The target is thioredoxin domain-containing protein 17 from Digenea. The site on it spans an acidic helix, strands bearing hydrophobic side chains, and a neighbouring loop. The binder is a nanobody, numbered sequentially along its chain.

Target sequence: MCFVHRTMPAEQKFVESIDDLLSTAKAALQKNHHAFVFFSGSTDLKTGDSWCLTCQKAEPVLEDCLKFSKDGDVFMMIEVGTESEWKSPDNKFRTHPVFQLKNIPTVVSLKLTGDDLSVVNRIESTNCHDKAALEKLLNA

Starting nanobody: QLQLVESGGGLVQAGGSMRLSCAASRNIERERVGWHRQAPGKQRELVAKIDLLYIIYADSVKGRFTISRDNTKNTVYLQMNSLKVEDTAVYYCAARDYSTGKTYWGQGTQVTVSS

Here is the predicted structure of the unmutated complex.
């Protein structure tokens, strides 16, 4: 495989709220760039790790795959809560009309149609360790 | 095997600054690295970390502390500004090996903030 891009990869951003996530995604999409989101279990302050082992394993693979994204794209990371918060059926990421998460980790790509954001592609759980799947998603 | 050695601790007056260093025995570019602290009578808690994708700070230190990494020196730093008496603790460097899931800890360095 030859190198397919020689541009800067996506800007990585840690976002702390859904409102910031949505506004950041819209800014990139309005400029005809791509917007990606990684949803992960929150950091446990005692250990310094996400409580979600599968999410932890996805991180190095995702970082390696960011090279397939393009200059102007945005790759956002957001924590979905503690383990108890995530297990609640009322978790705001499970109930959110755009995201409707069922599993973590989850990586999505977004599109903007008019004022409406929607998910184009979704990779969940252990598939977030699959370089080929991540490359396909990030090389939109 | 990974060995971590902290340095730079000591006594400092409130409002002052101090930089801690953590020297690693091998390359840690692909590791989660961080600083934890343990105050007397408390559990050890995360202060700051660098993951491959993002940096996180504890709320109590945001805006005052900065974590950084120099991969050419296999060293992690913690710059601590506007120090408070409440920041008094033993500070530990940590690195997580993603392949094994094992976390390695340094021996700790004492930081004492006097009023």
């Amino acid at each position: 495989m030859c190198f397919v891009h020689r541009t800067m990869p996506a800007e990585q951003k840690f976002v702390e709220s859904i409102d910031d996530l949505l506004s950041t995604a819209k800014a990139a999409l309005q400029k005809n760039h791509h917007a990606f989101v990684f949803f992960s279990g929150s950091t446990d302050l005692k250990t310094g790790d996400s409580w979600c082992l599968t999410c932890q394993k996805a991180e190095p693979v995702l970082e390696d795959c960011l090279k397939f994204s393009k200059d102007g794209d945005v790759f956002m990371m957001i924590e979905v809560g503690t383990e108890s918060e995530w297990k609640s059926p009322d978790n705001k990421f499970r109930t959110h009309p755009v995201f409707q998460l069922k599993n973590i980790p989850t990586v999505v790509s977004l599109k903007l149609t008019g004022d409406d954001l929607s998910v184009v592609n979704r990779i969940e759980s252990t598939n977030c360790h699959d370089k080929a799947a991540l490359e396909k998603l990030l090389n939109a | 095997q990974l060995q971590l050695v902290e340095s730079g601790g000591g006594l400092v007056q409130a409002g002052g600054s101090m930089r801690l260093s953590c020297a690693a025995s091998r390359n840690i570019e692909r590791e989660r690295v961080g600083w934890h602290r343990q105050a007397p009578g408390k559990q050890r808690e995360l202060v700051a970390k660098i993951d491959l994708l993002y940096i996180i700070y504890a709320d109590s230190v945001k805006g005052r502390f900065t974590i950084s990494r120099d991969n050419t020196k296999n060293t992690v730093y913690l710059q601590m500004n506007s120090l408070k008496v409440e920041d008094t603790a033993v500070y530990y460097c940590a690195a997580r090996d993603y392949s094994t899931g094992k976390t390695y800890w340094g021996q700790g360095t004492q930081v004492t903030v006097s009023s």

Every verdict on binding here comes from a computed structure, and neither structures nor outcomes are measured. Each trial alters the template, meaning the best design so far, and is compared with it. Substitutions are always in the binder.

What does R30Y do in CDR1?

Predicted binding is much weaker. The arginine forms salt bridges with E63 and D64 on the target's helix and a hydrogen bond to the backbone of target P60. Tyrosine makes no lasting contact, which suggests that this acidic patch needs a positive partner.

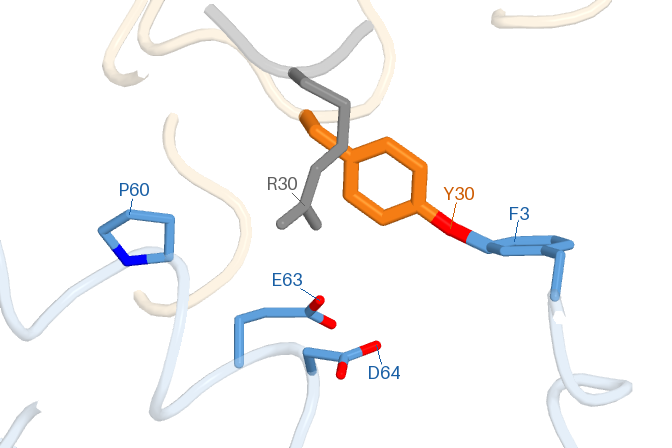
R30Y beside target P60, E63 and D64, with the old side chain gray, the new one orange and target residues blue. Here and below, any dashes link polar atoms that lie close in one sampled model; the text goes by what most predictions agree on, which may be fewer bonds.

What happens with R30G, D51G and L53K together?

The variant is far less likely to bind, by the model, and cannot be placed reliably. It gives up the arginine and puts a charge at binder position 53 in CDR2, where leucine rests against target F38, L62 and F75. Either could be costly, but the effects of these substitutions cannot be separated.

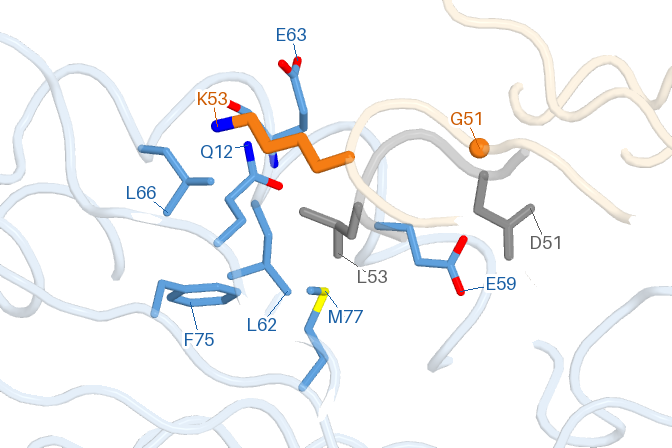
L53K and D51G, overlaid on the template's pose, near target E59, L62, E63 and F75.

How do L53N and Y54F fare in CDR2?

Predicted affinity is higher, and this becomes the template. Asparagine leaves the leucine's hydrophobic contacts and lies against target Q12. Phenylalanine keeps the tyrosine's contacts with target F14 and M77 and adds Q12, K13 and F75. That broader packing may offset the loss of leucine, though neither substitution is tested alone.

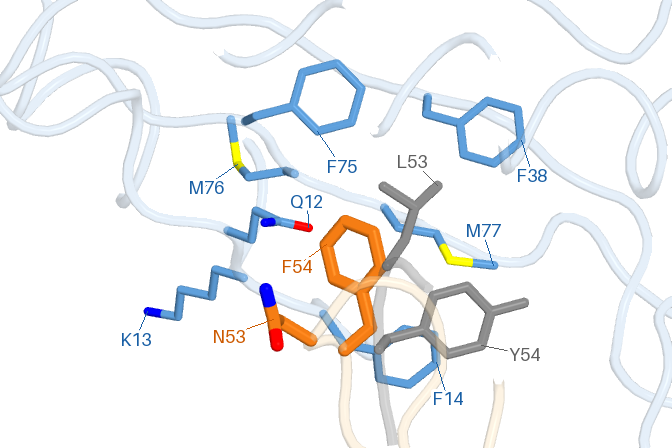
L53N and Y54F among target Q12, K13, F14, F75 and M77.

What comes of pairing L52I with R96F?

This is a much poorer predicted binder, with no dependable pose. In the template, binder L52 touches target E59 and E63, while R96 in CDR3 forms a salt bridge with target D49 and a hydrogen bond with target Q56. Phenylalanine can supply neither bond, a plausible part of the loss.

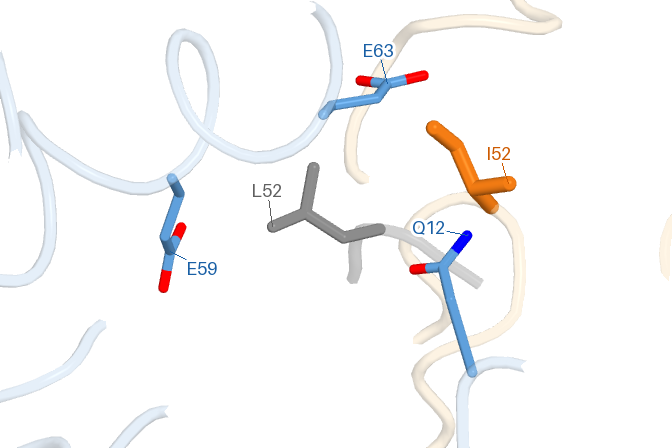
L52I, overlaid on the template's pose, near target Q12, E59 and E63.

And L52R with I55V?

Predicted binding is far weaker. The new arginine reaches target Q12 and pairs with target E63, while binder position 55 stays marginal. However, the nanobody shifts: its R30 loses target D64, and its F54 loses target Q12 and K13. An added salt bridge apparently need not repay the disruption around it.

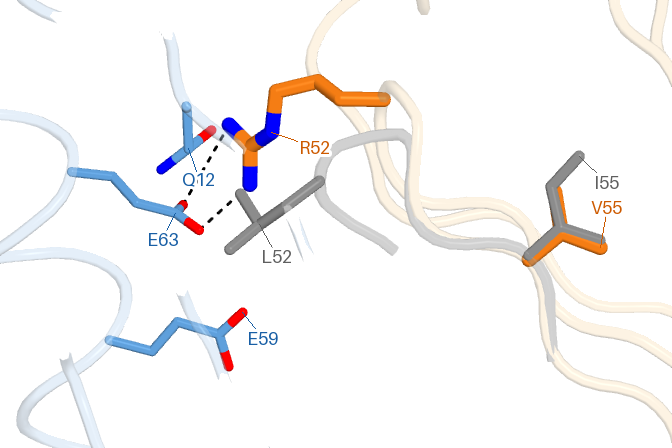
L52R and I55V near target Q12, E59 and E63, with the earlier binder overlaid on the new pose.

What does D51T do on its own?

Predicted binding is stronger, and the substitution is kept. The CDR2 aspartate holds a negative charge close to target E59. Threonine hydrogen-bonds to that glutamate instead, and so now does binder Y98. Relief of charge repulsion is the likely benefit.

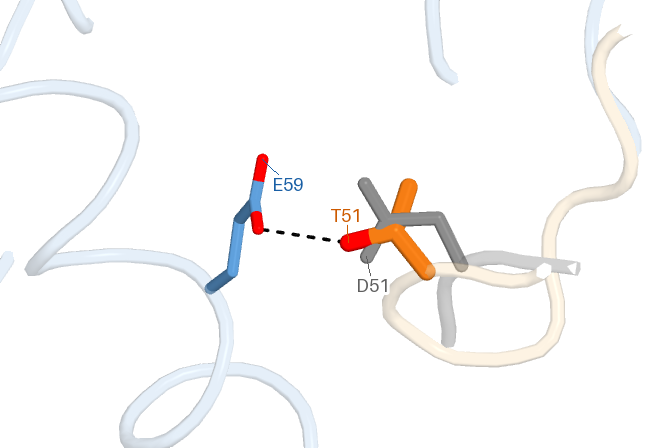
D51T beside target E59.

What is the effect of N53L with I56L?

The pair gives a better predicted binder and the next template. The restored leucine nestles against target E59, L62, E63 and L66, and its backbone hydrogen-bonds to target Q12. Binder position 56 touches target F14 as before, and binder R30 regains a salt bridge to target E63. Fuller packing on the helix may explain the gain, but I56L could contribute.

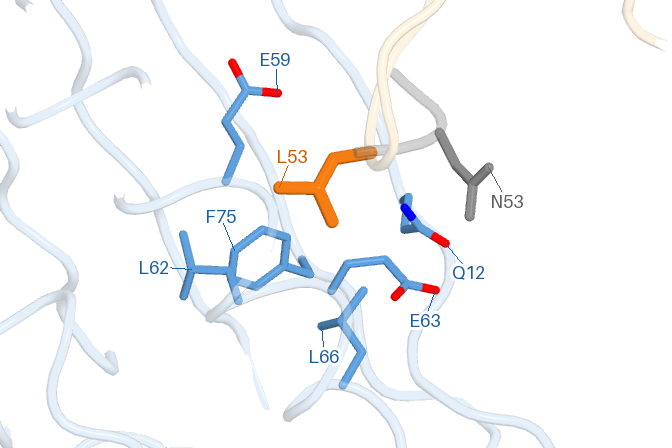
N53L among target Q12, E59, L62, E63 and L66.

How about V33A with F54Y?

The design is more likely to bind, by the model, so both carry forward. Position 33 in CDR1 has no stable target contact either way, and tyrosine narrows the ring's contacts to target F14 and M77. Elsewhere, the binder's framework H36 bonds to the backbone of target K46, and binder L53 trades target L66 for F38 and M77. These contacts do not clearly explain the gain.

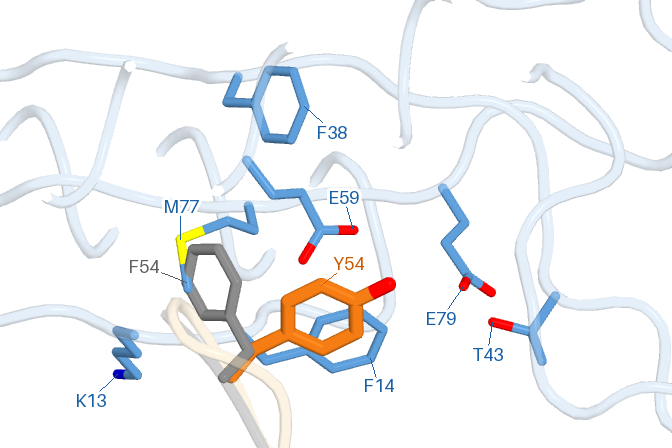
F54Y near target F14, F38, M77 and E79.

What if R30Y is combined with L53I?

Predicted affinity is much lower. Tyrosine again forfeits the salt bridges to target E63 and D64. Isoleucine touches target F38, E63 and L66 but loses Q12, E59, L62 and M77. Since R30Y alone is very costly in the starting design, the isoleucine's share is uncertain.

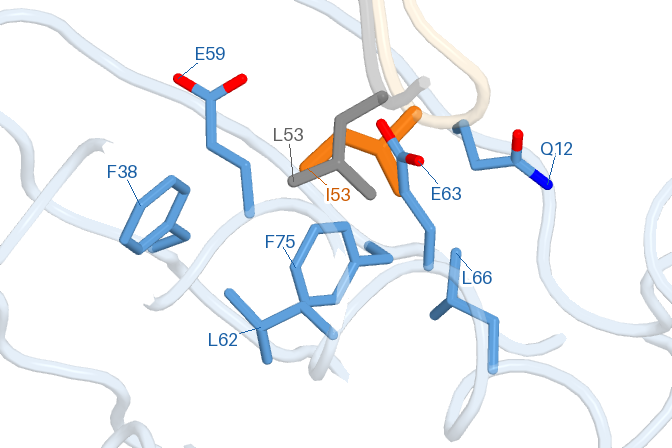
L53I among target F38, L62, E63 and L66.

What does R96S change in CDR3?

It makes predicted binding weaker. Serine only grazes target D49, losing the arginine's salt bridge there and its hydrogen bond to target Q56. Binder R32 also lets go of target T47 and G48. Arginine's reach and charge both seem useful here.

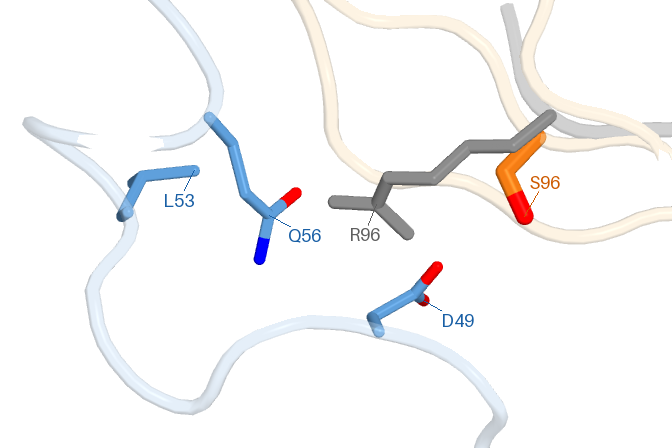
R96S near the target's D49, L53 and Q56.

How do R32W, L53T and Y98T behave together?

They yield a far poorer predicted binder. Tryptophan in CDR1 still meets target G48 and D49, but a hydrogen bond replaces the salt bridge. Binder T53 touches only target Q12, and binder T98 loses target E59 and merely brushes P60. Lost charge pairing and lost packing may both matter.

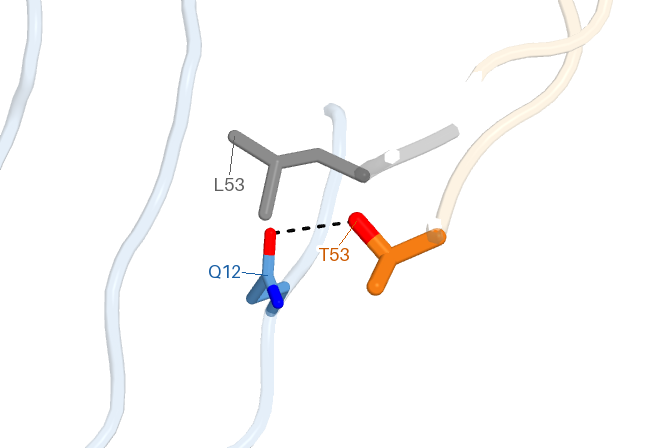
L53T beside target Q12, with the earlier binder overlaid on the new pose.

What follows from E31M, T51G and S99E?

Predicted affinity is higher, and all enter the template. Binder M31, like the glutamate before it, has no persistent target contact, and binder E99 just skims target P60. Glycine gives up threonine's hydrogen bond to target E59, so that bond appears dispensable. New hydrogen bonds join binder H36 to the backbone of target T47 and binder Y54 to target E79, suggesting an indirect gain that cannot be assigned to one substitution.

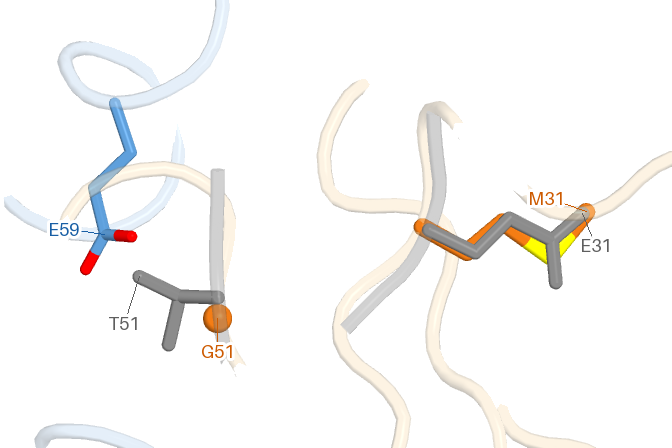
T51G and E31M, with target E59.

What about R32H with K49S?

By the model, the variant is much less likely to bind. Histidine hydrogen-bonds to target D49 but lacks arginine's salt bridge and its contacts with target T47 and G48. Serine in CDR2 loses lysine's hydrogen bond to target T43. Shorter, largely uncharged side chains seem to hold this loop less well.

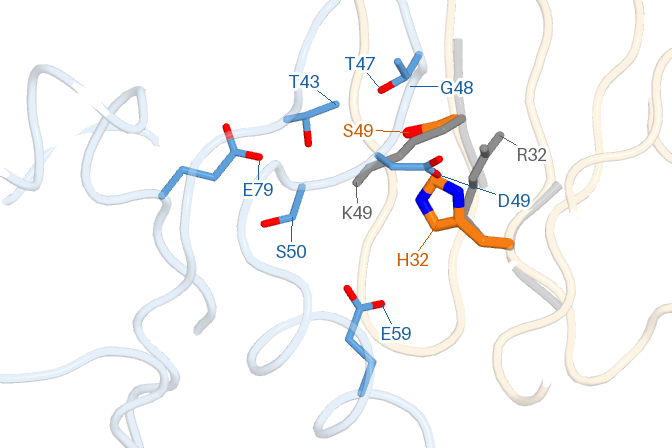
R32H and K49S along target T43, T47, G48 and D49.

Where do K49N, L52Y and L56Y lead?

They lead to far lower predicted affinity. Asparagine bonds to the backbone of target G48 instead of to T43. Binder Y52 keeps target P60 and E63 but loses E59, while binder Y56 leaves target F14 for L45. The binder's R32 and H36 also lose some loop contacts, so no single cause stands out.

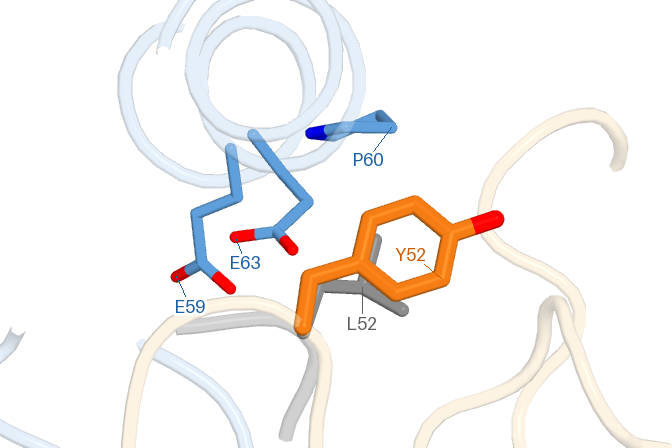
L52Y beside target E59, P60 and E63.

What does R32S do by itself?

Predicted binding becomes much weaker. Serine scarcely reaches target D49, whereas arginine pairs with it, lies against target G48 and bonds to the backbone of target T47. Binder H36 and K49 lose loop contacts too, suggesting that the arginine steadies this whole region.

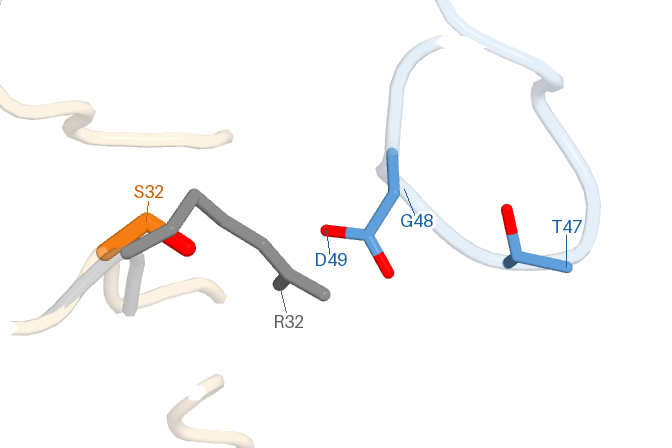
R32S beside target T47, G48 and D49.

How does R30N fare alongside R96P?

The result is a much poorer predicted binder. Asparagine loses the salt bridges to target E63 and D64. Proline touches target D49 but cannot pair with its charge, and the bond to target Q56 disappears. This agrees with the earlier single substitutions of each arginine.

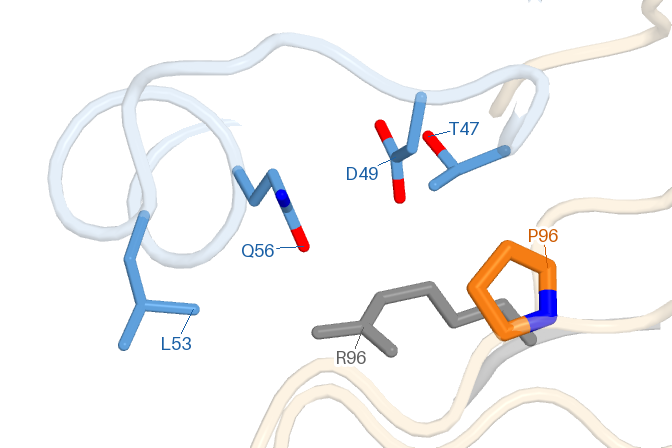
R96P near the target's T47, D49, L53 and Q56.

The best design overall is the template produced by E31M, T51G and S99E, and its predicted binding is far stronger than the starting nanobody's. Its net substitutions are E31M, V33A, D51G, I56L and S99E, with positions 53 and 54 back at their original residues.

Final nanobody: QLQLVESGGGLVQAGGSMRLSCAASRNIERMRAGWHRQAPGKQRELVAKIGLLYILYADSVKGRFTISRDNTKNTVYLQMNSLKVEDTAVYYCAARDYETGKTYWGQGTQVTVSS

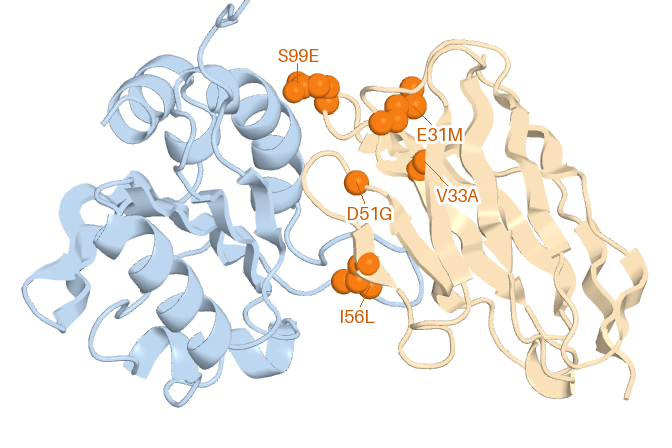
The final complex, with the target pale blue, the binder pale orange and side chains that differ from the start as orange spheres.

Against this target, the predictions favor long, positive side chains facing the acidic residues. Single substitutions support binder R30 opposite target E63 and D64, and binder R32 and R96 around target D49. They also favor a neutral residue at binder position 51, near target E59: threonine improves on aspartate, and the best design has glycine.

Less directly, the combined trials support keeping binder K49 at target T43, binder L52, L53 and Y98 against the helix, an aromatic ring at binder position 54 on target F14 and M77, and an aliphatic residue at binder position 56 on target F14. The predictions argue against replacing the key arginines with small or aromatic residues, placing a negative charge at position 51, or adding a contact at the cost of the established pose.